# Redesigning a minibinder against a phosphoribosyltransferase domain

The starting design is a 71-residue minibinder that rests two helices against a phosphoribosyltransferase domain-containing protein from a Flavobacteriales bacterium.

Target: MEASMTAIPFATMPAHARVWIYKSATAFTPEQSAEIRRRGEAFTGSWVSHGDTVAAAFALLHDHFLVIAADLADMVICGGSVDKSVQMIKGLERDLGLNLTDRMVVLHEADGGIRACRMNELEALIKTGVINGDTIVFDDLVATKGDLDTRFRTALRNTWMSRYL

Starting design: MSEEEARAALEVLRRVREPLNEILRAVEDFIQTAEEEGGGVSQEGMNDAKFIQRMLQVMILDIYDAEDALQ

The predicted pose of the binder on its target:
């Protein structure tokens, strides 16, 4: 049965829209990507807070990230509604055997792909030269669509992780 | 653990999670304002604020993991 869907293209979300970013140390398979898109789009298309529709969109980026965006300029989203978004993510983890909520994972470009390390390893990796200030990283601390568009994929020296240089 | 005990533990975890989310929002607001205005906060201070932001995210998601384990 087709649910009522608010189909908002992710690219059209305003710069002030709040974003939540989840990441996987390993790339999603095509099968995982398809299911992630299906569930994420279904969730954002039917997401409500206190009976009001949340103007939301979903994206899968770089085969490693999923992003929920919401335009909250004219509404306050309640904790229960945010909780439902986290529960959707936890459902994906259980059903697909993924880990999407480990905030200590750091993703960076290397060898023509995306590699993972842990935040507590950065100092050592920098000392050995495996990672440096020019290394392209994904700064998933961005909280708005505008910052996602402009500051997400960037050199390590341009992020808070420069503290380890 | 009994069902009653698990339900009580879940209540406590959710109550702890709420103020952590408020603190996270406050840290995010501080960072946004400092970036837009460009003055008064050193790069070291900004990096430290963002480290705190990350650690708050870790704590909040760890609480969700604990809640999931109780359900």

Helix 2 makes most of the contacts, running from the target's Trp160 and Arg163, past Met119 and Arg103, to Val86 and Lys90. Helix 1 adds salt bridges. All structures and binding changes here come from a prediction model's assessment of each interface, and none is measured. Each mutant is built on, and compared with, the current lead.

## Glu35Ala, Asn47Asp, Gln57Pro

The first mutant has alanine in place of Glu35, aspartate in place of Asn47 and proline in place of Gln57. On the target, Glu35 pairs with Arg151, Asn47 contacts Trp160, Ser162 and Arg163, and Gln57 grazes Arg103 and Leu141.

Predicted binding is sharply reduced, and the model cannot place the binder reliably. Proline lacks the backbone NH a helix needs, so it may distort helix 2.

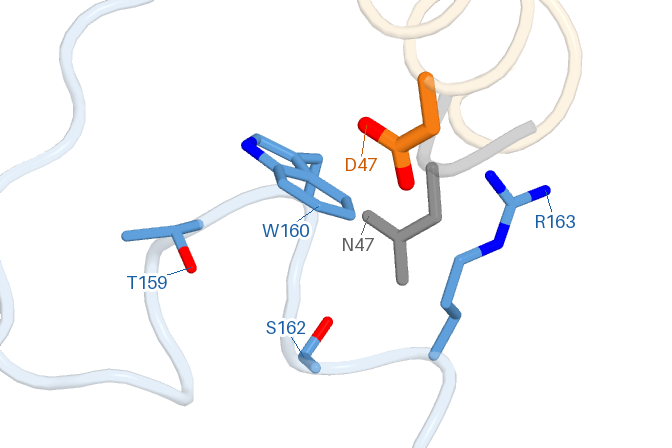
Asn47Asp near the target's Trp160, Ser162 and Arg163, with the old side chain gray, the new one orange and target residues blue. Only one of the repeated predictions is pictured each time, with dashes for its possible hydrogen bonds; only those that persist from model to model count as bonds in the text.

## Glu3Ala, Arg17Lys, Asn47Asp

Aspartate in place of Asn47 returns, with alanine for the noncontacting Glu3 and lysine for Arg17, which pairs with the target's Asp83.

The set is predicted to weaken binding. Lys17 keeps the salt bridge, but Asp47 retains only Trp160. Losing the amide's hydrogen bond to Ser162 is a plausible cause.

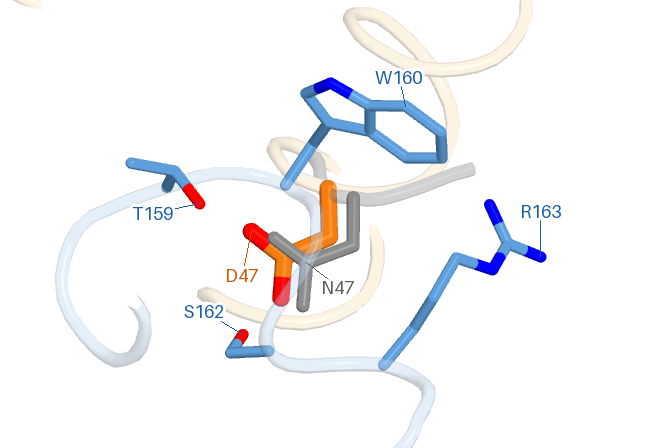
Asn47Asp beside the target's Trp160, Ser162 and Arg163.

## Arg17Leu, Asp48Asn, Phe51Met

Leucine goes in place of Arg17, asparagine in place of Asp48 and methionine in place of Phe51. Asp48 pairs with the target's Arg163, while Phe51 nestles among Met119, Trp160 and Arg163.

This combination is computed to be unfavorable. The salt bridges to Asp83 and Arg163 vanish, and Met51 reaches only Trp160, perhaps because a flexible chain covers less than a flat ring.

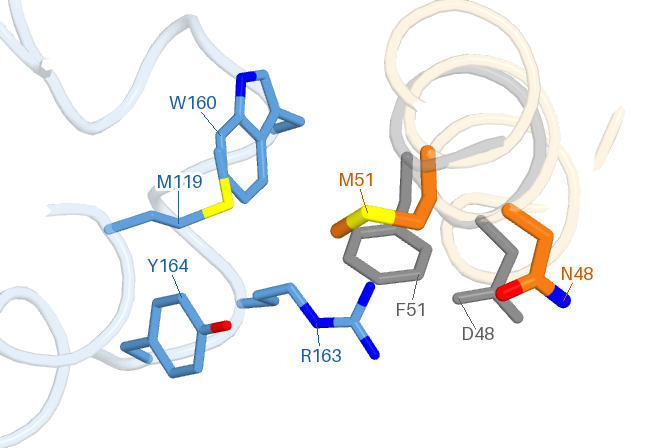
Phe51Met and Asp48Asn near the target's Met119, Trp160 and Arg163.

## Arg17Ser, Arg54Tyr, Met55Arg

Here serine replaces Arg17, tyrosine Arg54 and arginine Met55. Arg54 pairs with the target's Asp140, hydrogen-bonds to Arg103's backbone and leans on Met119 and Leu141. Met55 also touches Met119.

Predicted binding is reduced. Tyr54 keeps the backbone bond and gains Trp160 but loses Asp140. Ser17 and Arg55 make no lasting contact, so the cost could lie at any of the three sites.

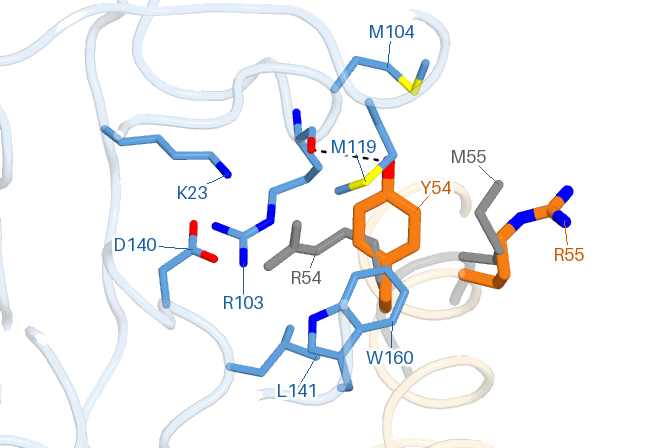
Arg54Tyr and Met55Arg near the target's Arg103, Met119 and Asp140.

## Lys50Trp, Arg54Trp, Asp68Gln

Tryptophans stand in place of Arg54 and of Lys50, which lies against the target's Trp160. Glutamine replaces Asp68, a partner of the target's Lys90 and Arg94.

These substitutions are predicted to weaken binding. Both rings reach Trp160, but the salt bridges to Asp140 and Arg94 go, as does Asn47's bond to Ser162. Added bulk apparently fails to compensate.

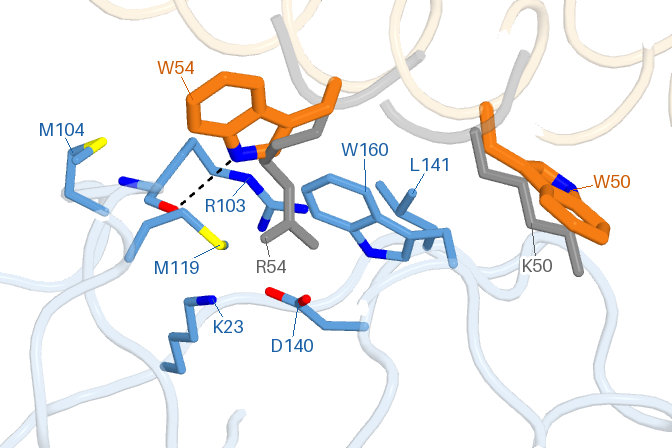
Arg54Trp and Lys50Trp near the target's Arg103, Asp140 and Trp160.

## Glu28Ile, Glu35Met, Leu61Ala

Isoleucine in place of Glu28 and methionine in place of Glu35 alter the partners of the target's Arg18 and Arg151. Alanine replaces Leu61, which rests on the target's Thr101 and Arg103.

The mutant is computed to be strongly unfavorable, with no dependable binding arrangement. Removing two charge pairs and a hydrophobic contact together probably leaves too little grip.

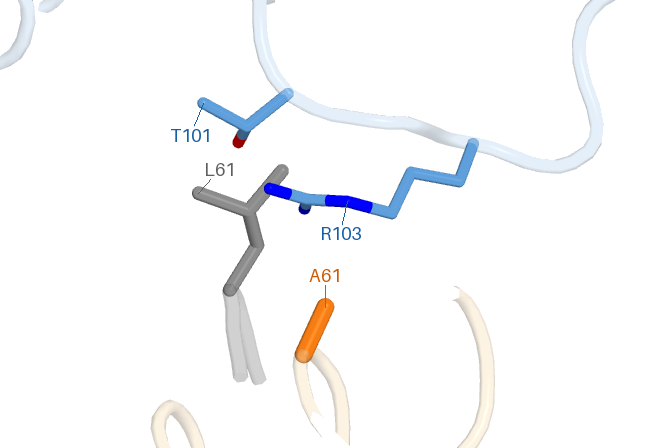
Leu61Ala beside the target's Thr101 and Arg103.

## Glu18Arg, Pro19Ala, Gln43Lys

Next come arginine in place of Glu18, alanine in place of Pro19 and lysine in place of Gln43. None of the old residues steadily touches the target.

Predicted binding is improved, and this becomes the current lead. Lys43 only brushes the target's Arg157 and Ser162, while Asp68 switches its salt bridge from Arg94 to Lys90. Contacts explain little here, though removing a proline may steady helix 1.

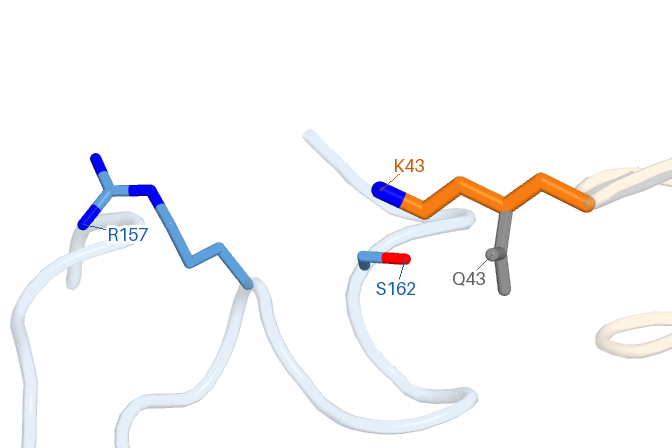
Gln43Lys near the target's Arg157 and Ser162.

## Glu28Arg, Asp48Gly, Phe51Val

This mutant carries arginine in place of Glu28, glycine in place of Asp48 and valine in place of Phe51. The originals engage the target's Arg18, Arg163 and Trp160.

It is predicted to weaken binding greatly, and no reliable complex emerges. Charge repulsion at position 28, a helix loosened by glycine and the missing ring could all contribute.

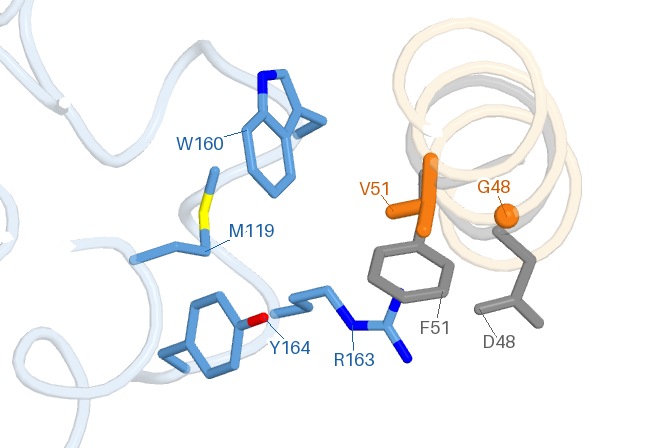
Phe51Val and Asp48Gly near the target's Trp160 and Arg163.

## Arg17Lys

Lysine in place of Arg17, the partner of the target's Asp83, now appears alone.

Predicted binding is essentially unchanged, and the lead keeps arginine. The salt bridge survives, so either positive side chain seems to serve. That adds suspicion to Asn47Asp in the second mutant.

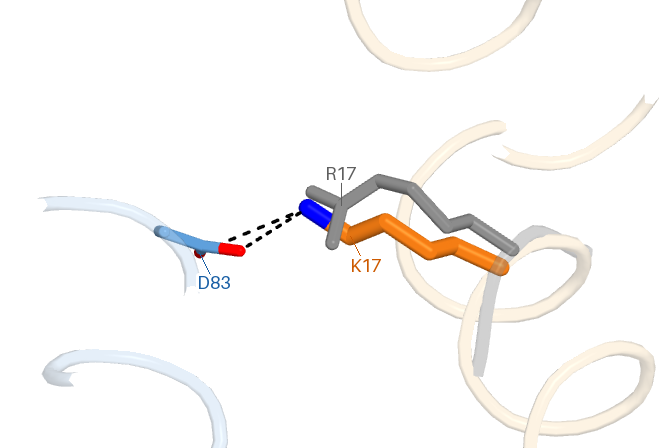
Arg17Lys beside the target's Asp83.

## Asn21Gln

Glutamine in place of Asn21 lengthens a side chain that has no regular target contact.

The substitution is computed to be favorable and joins the current lead. Gln21 just reaches the target's Val82 and Asp83, the binder's Arg18 settles against Gly79, and Gln57 hydrogen-bonds to Arg103. Glutamine's longer reach and greater helix preference may help seat the binder.

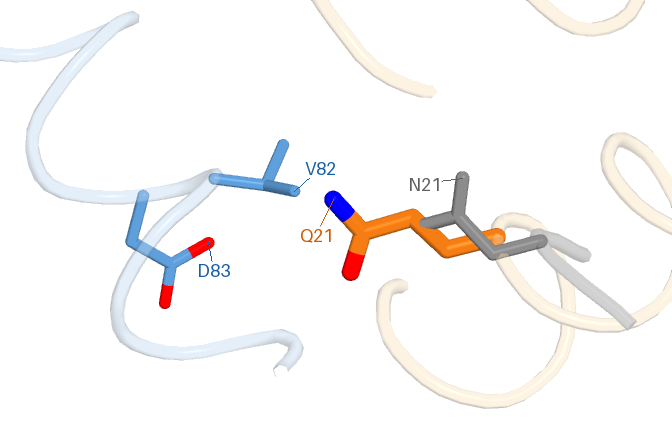
Asn21Gln near the target's Val82 and Asp83.

## Arg17Tyr, Arg18Leu, Asp68Glu

Tyrosine goes in place of Arg17 and leucine in place of the binder's Arg18, both now paired with the target's Asp83. Glutamate replaces Asp68, which holds the target's Lys90.

Predicted binding is reduced. Tyr17 hydrogen-bonds to Asp83 and Leu18 touches Gly79, but Glu68 loses Lys90. Leaving Asp83 without either positive partner is a likely cost.

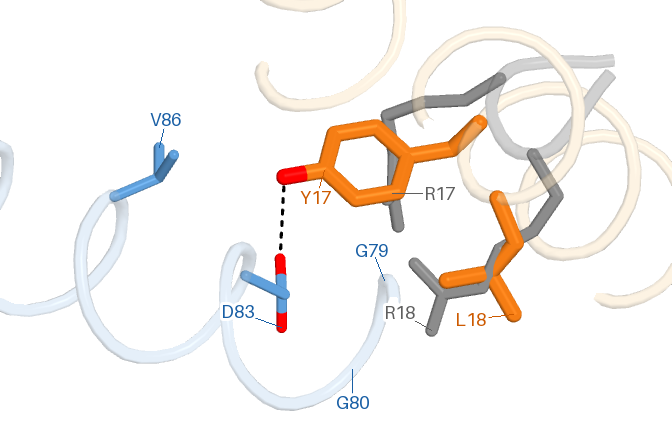
Arg18Leu and Arg17Tyr near the target's Gly79 and Asp83.

## Gln21Met, Arg54Tyr, Asp68Glu

Methionine in place of Gln21, which skims the target's Val82 and Asp83, accompanies tyrosine at Arg54 and glutamate at Asp68, the partners of Asp140 and Lys90.

Predicted binding stays about level, so the lead stands. Met21 lies against Val82, Tyr54 adds Trp160, and Glu68 pairs with Lys90 and Arg94. These gains may offset losing Asp140 and the contacts of Phe51 and Met55 with Met119.

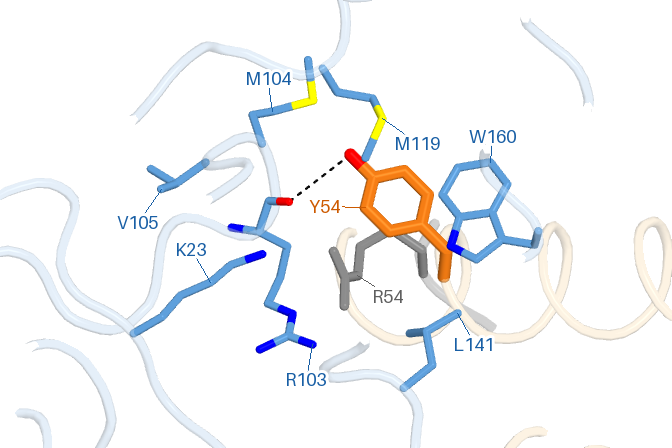
Arg54Tyr among the target's Arg103, Met119, Leu141 and Trp160.

## Arg7Gln, Ala49Leu, Leu61Phe

Glutamine replaces Arg7 and leucine replaces Ala49, both out of contact. Phenylalanine goes in place of Leu61, on the target's Thr101 and Arg103.

The trio is predicted to strengthen binding and becomes the current lead. Phe61 keeps both contacts and adds Tyr22 and Val86. A ring filling this patch is the likeliest explanation, although Gln7 and Leu49 could help indirectly.

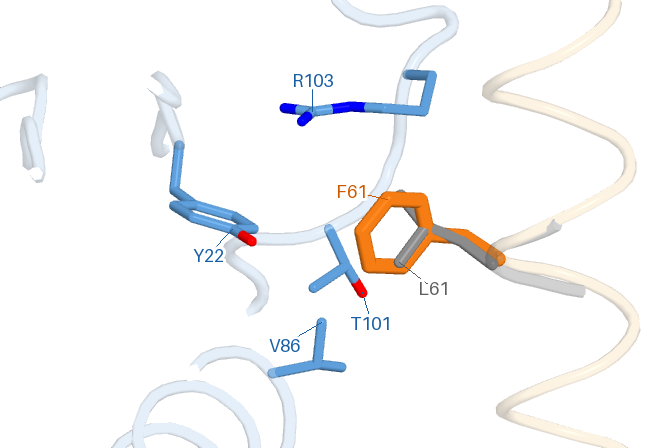
Leu61Phe among the target's Tyr22, Val86, Thr101 and Arg103.

## Arg18Lys

Lysine stands in place of the binder's Arg18, which pairs with the target's Asp83 and hydrogen-bonds to Gly79's backbone.

Predicted binding is about the same, and the substitution is not kept. Lys18 makes no consistent contact, suggesting those interactions are dispensable while Arg17 remains.

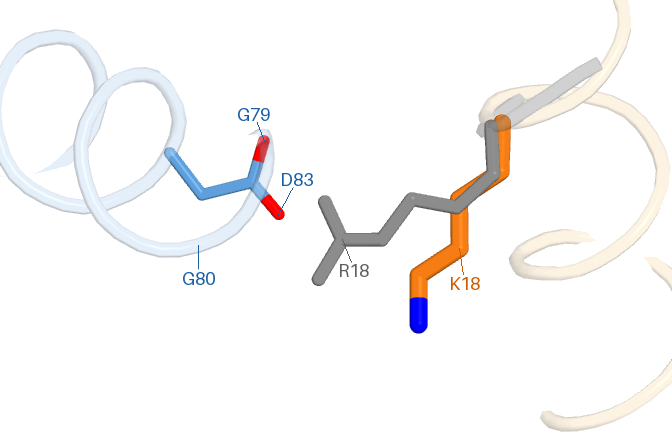
Arg18Lys near the target's Gly79 and Asp83.

## Arg18Thr, Gln53Lys, Asp65Asn

Threonine in place of the binder's Arg18 comes with lysine for Gln53, which hydrogen-bonds to the target's Leu141 backbone, and asparagine for Asp65, which pairs with Lys90.

Predicted binding is effectively unchanged, and the lead stays. Thr18 is out of contact, but Lys53 preserves the backbone bond and Asn65 hydrogen-bonds to Lys90, which may explain the tolerance.

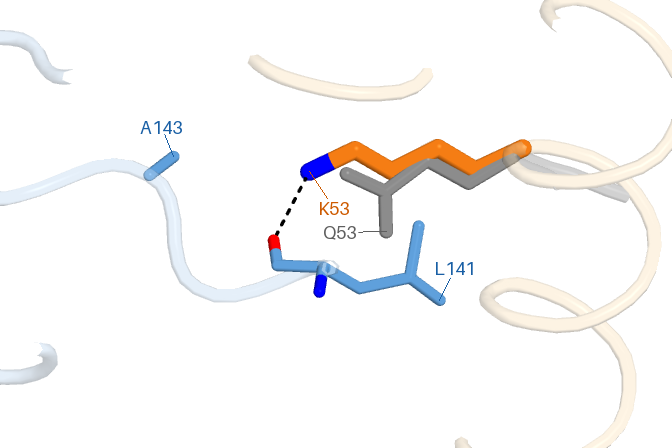
Gln53Lys beside the target's Leu141 and Ala143.

## Arg54Tyr

Tyrosine in place of Arg54 appears by itself. The arginine pairs with the target's Asp140 but sits near the positive Lys23 and Arg103.

The substitution is computed to be roughly neutral and is not adopted. Tyr54 gives up Asp140 and Arg103, keeps Met119 and Leu141, and gains Trp160. Ring packing and less repulsion may balance the losses, hinting that Ser17 or Arg55 hurt the fourth mutant.

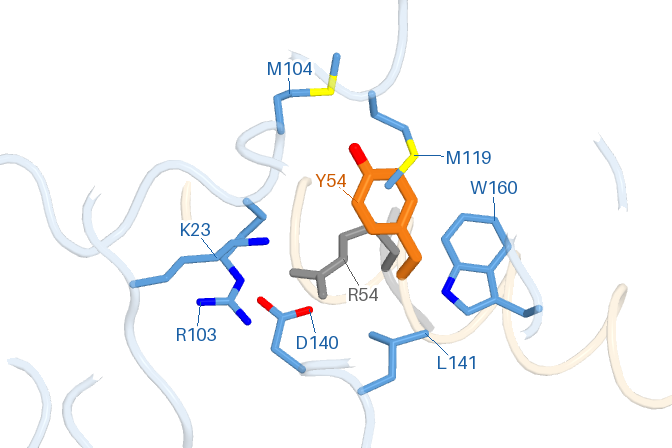
Arg54Tyr near the target's Arg103, Asp140, Leu141 and Trp160.

## What this target wants

The best design carries Arg7Gln, Glu18Arg, Pro19Ala, Asn21Gln, Gln43Lys, Ala49Leu and Leu61Phe. Its interface is confidently modelled, and predicted binding is greatly improved over the start.

Final design: MSEEEAQAALEVLRRVRRALQEILRAVEDFIQTAEEEGGGVSKEGMNDLKFIQRMLQVMIFDIYDAEDALQ

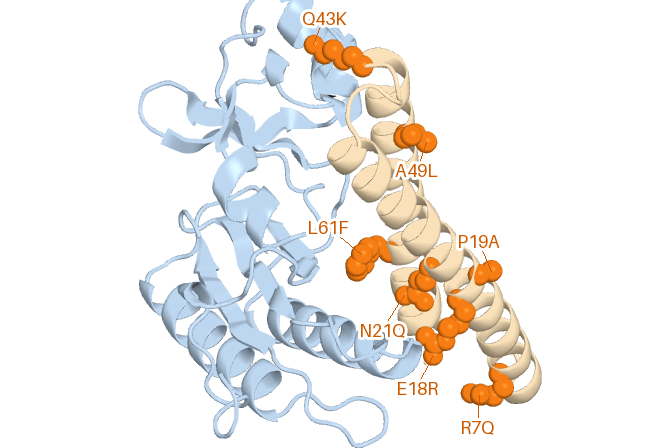
The final complex, with the target pale blue, the binder pale orange and changed side chains as orange spheres.

The predictions favor a helix 2 with aromatic rings at binder position 51, against the target's Met119, Trp160 and Arg163, and at 61, against Tyr22, Val86, Thr101 and Arg103. Between them, Met55 and Val58 supply hydrophobic packing, and position 54 accepts arginine or tyrosine.

Around that core, they favor a positive residue at 17 for the target's Asp83, glutamine over asparagine at 21, and asparagine at 47 for Ser162. Acidic residues at 28, 35, 48 and 68 suit the target's Arg18, Arg151, Arg163 and Lys90. Binder positions 18, 53 and 65 appear more forgiving.

The modelled results argue against stripping those salt bridges, shrinking the side chains at 51 or 61, or putting proline or glycine within helix 2. These warnings rest on combined substitutions, so the share of each remains uncertain.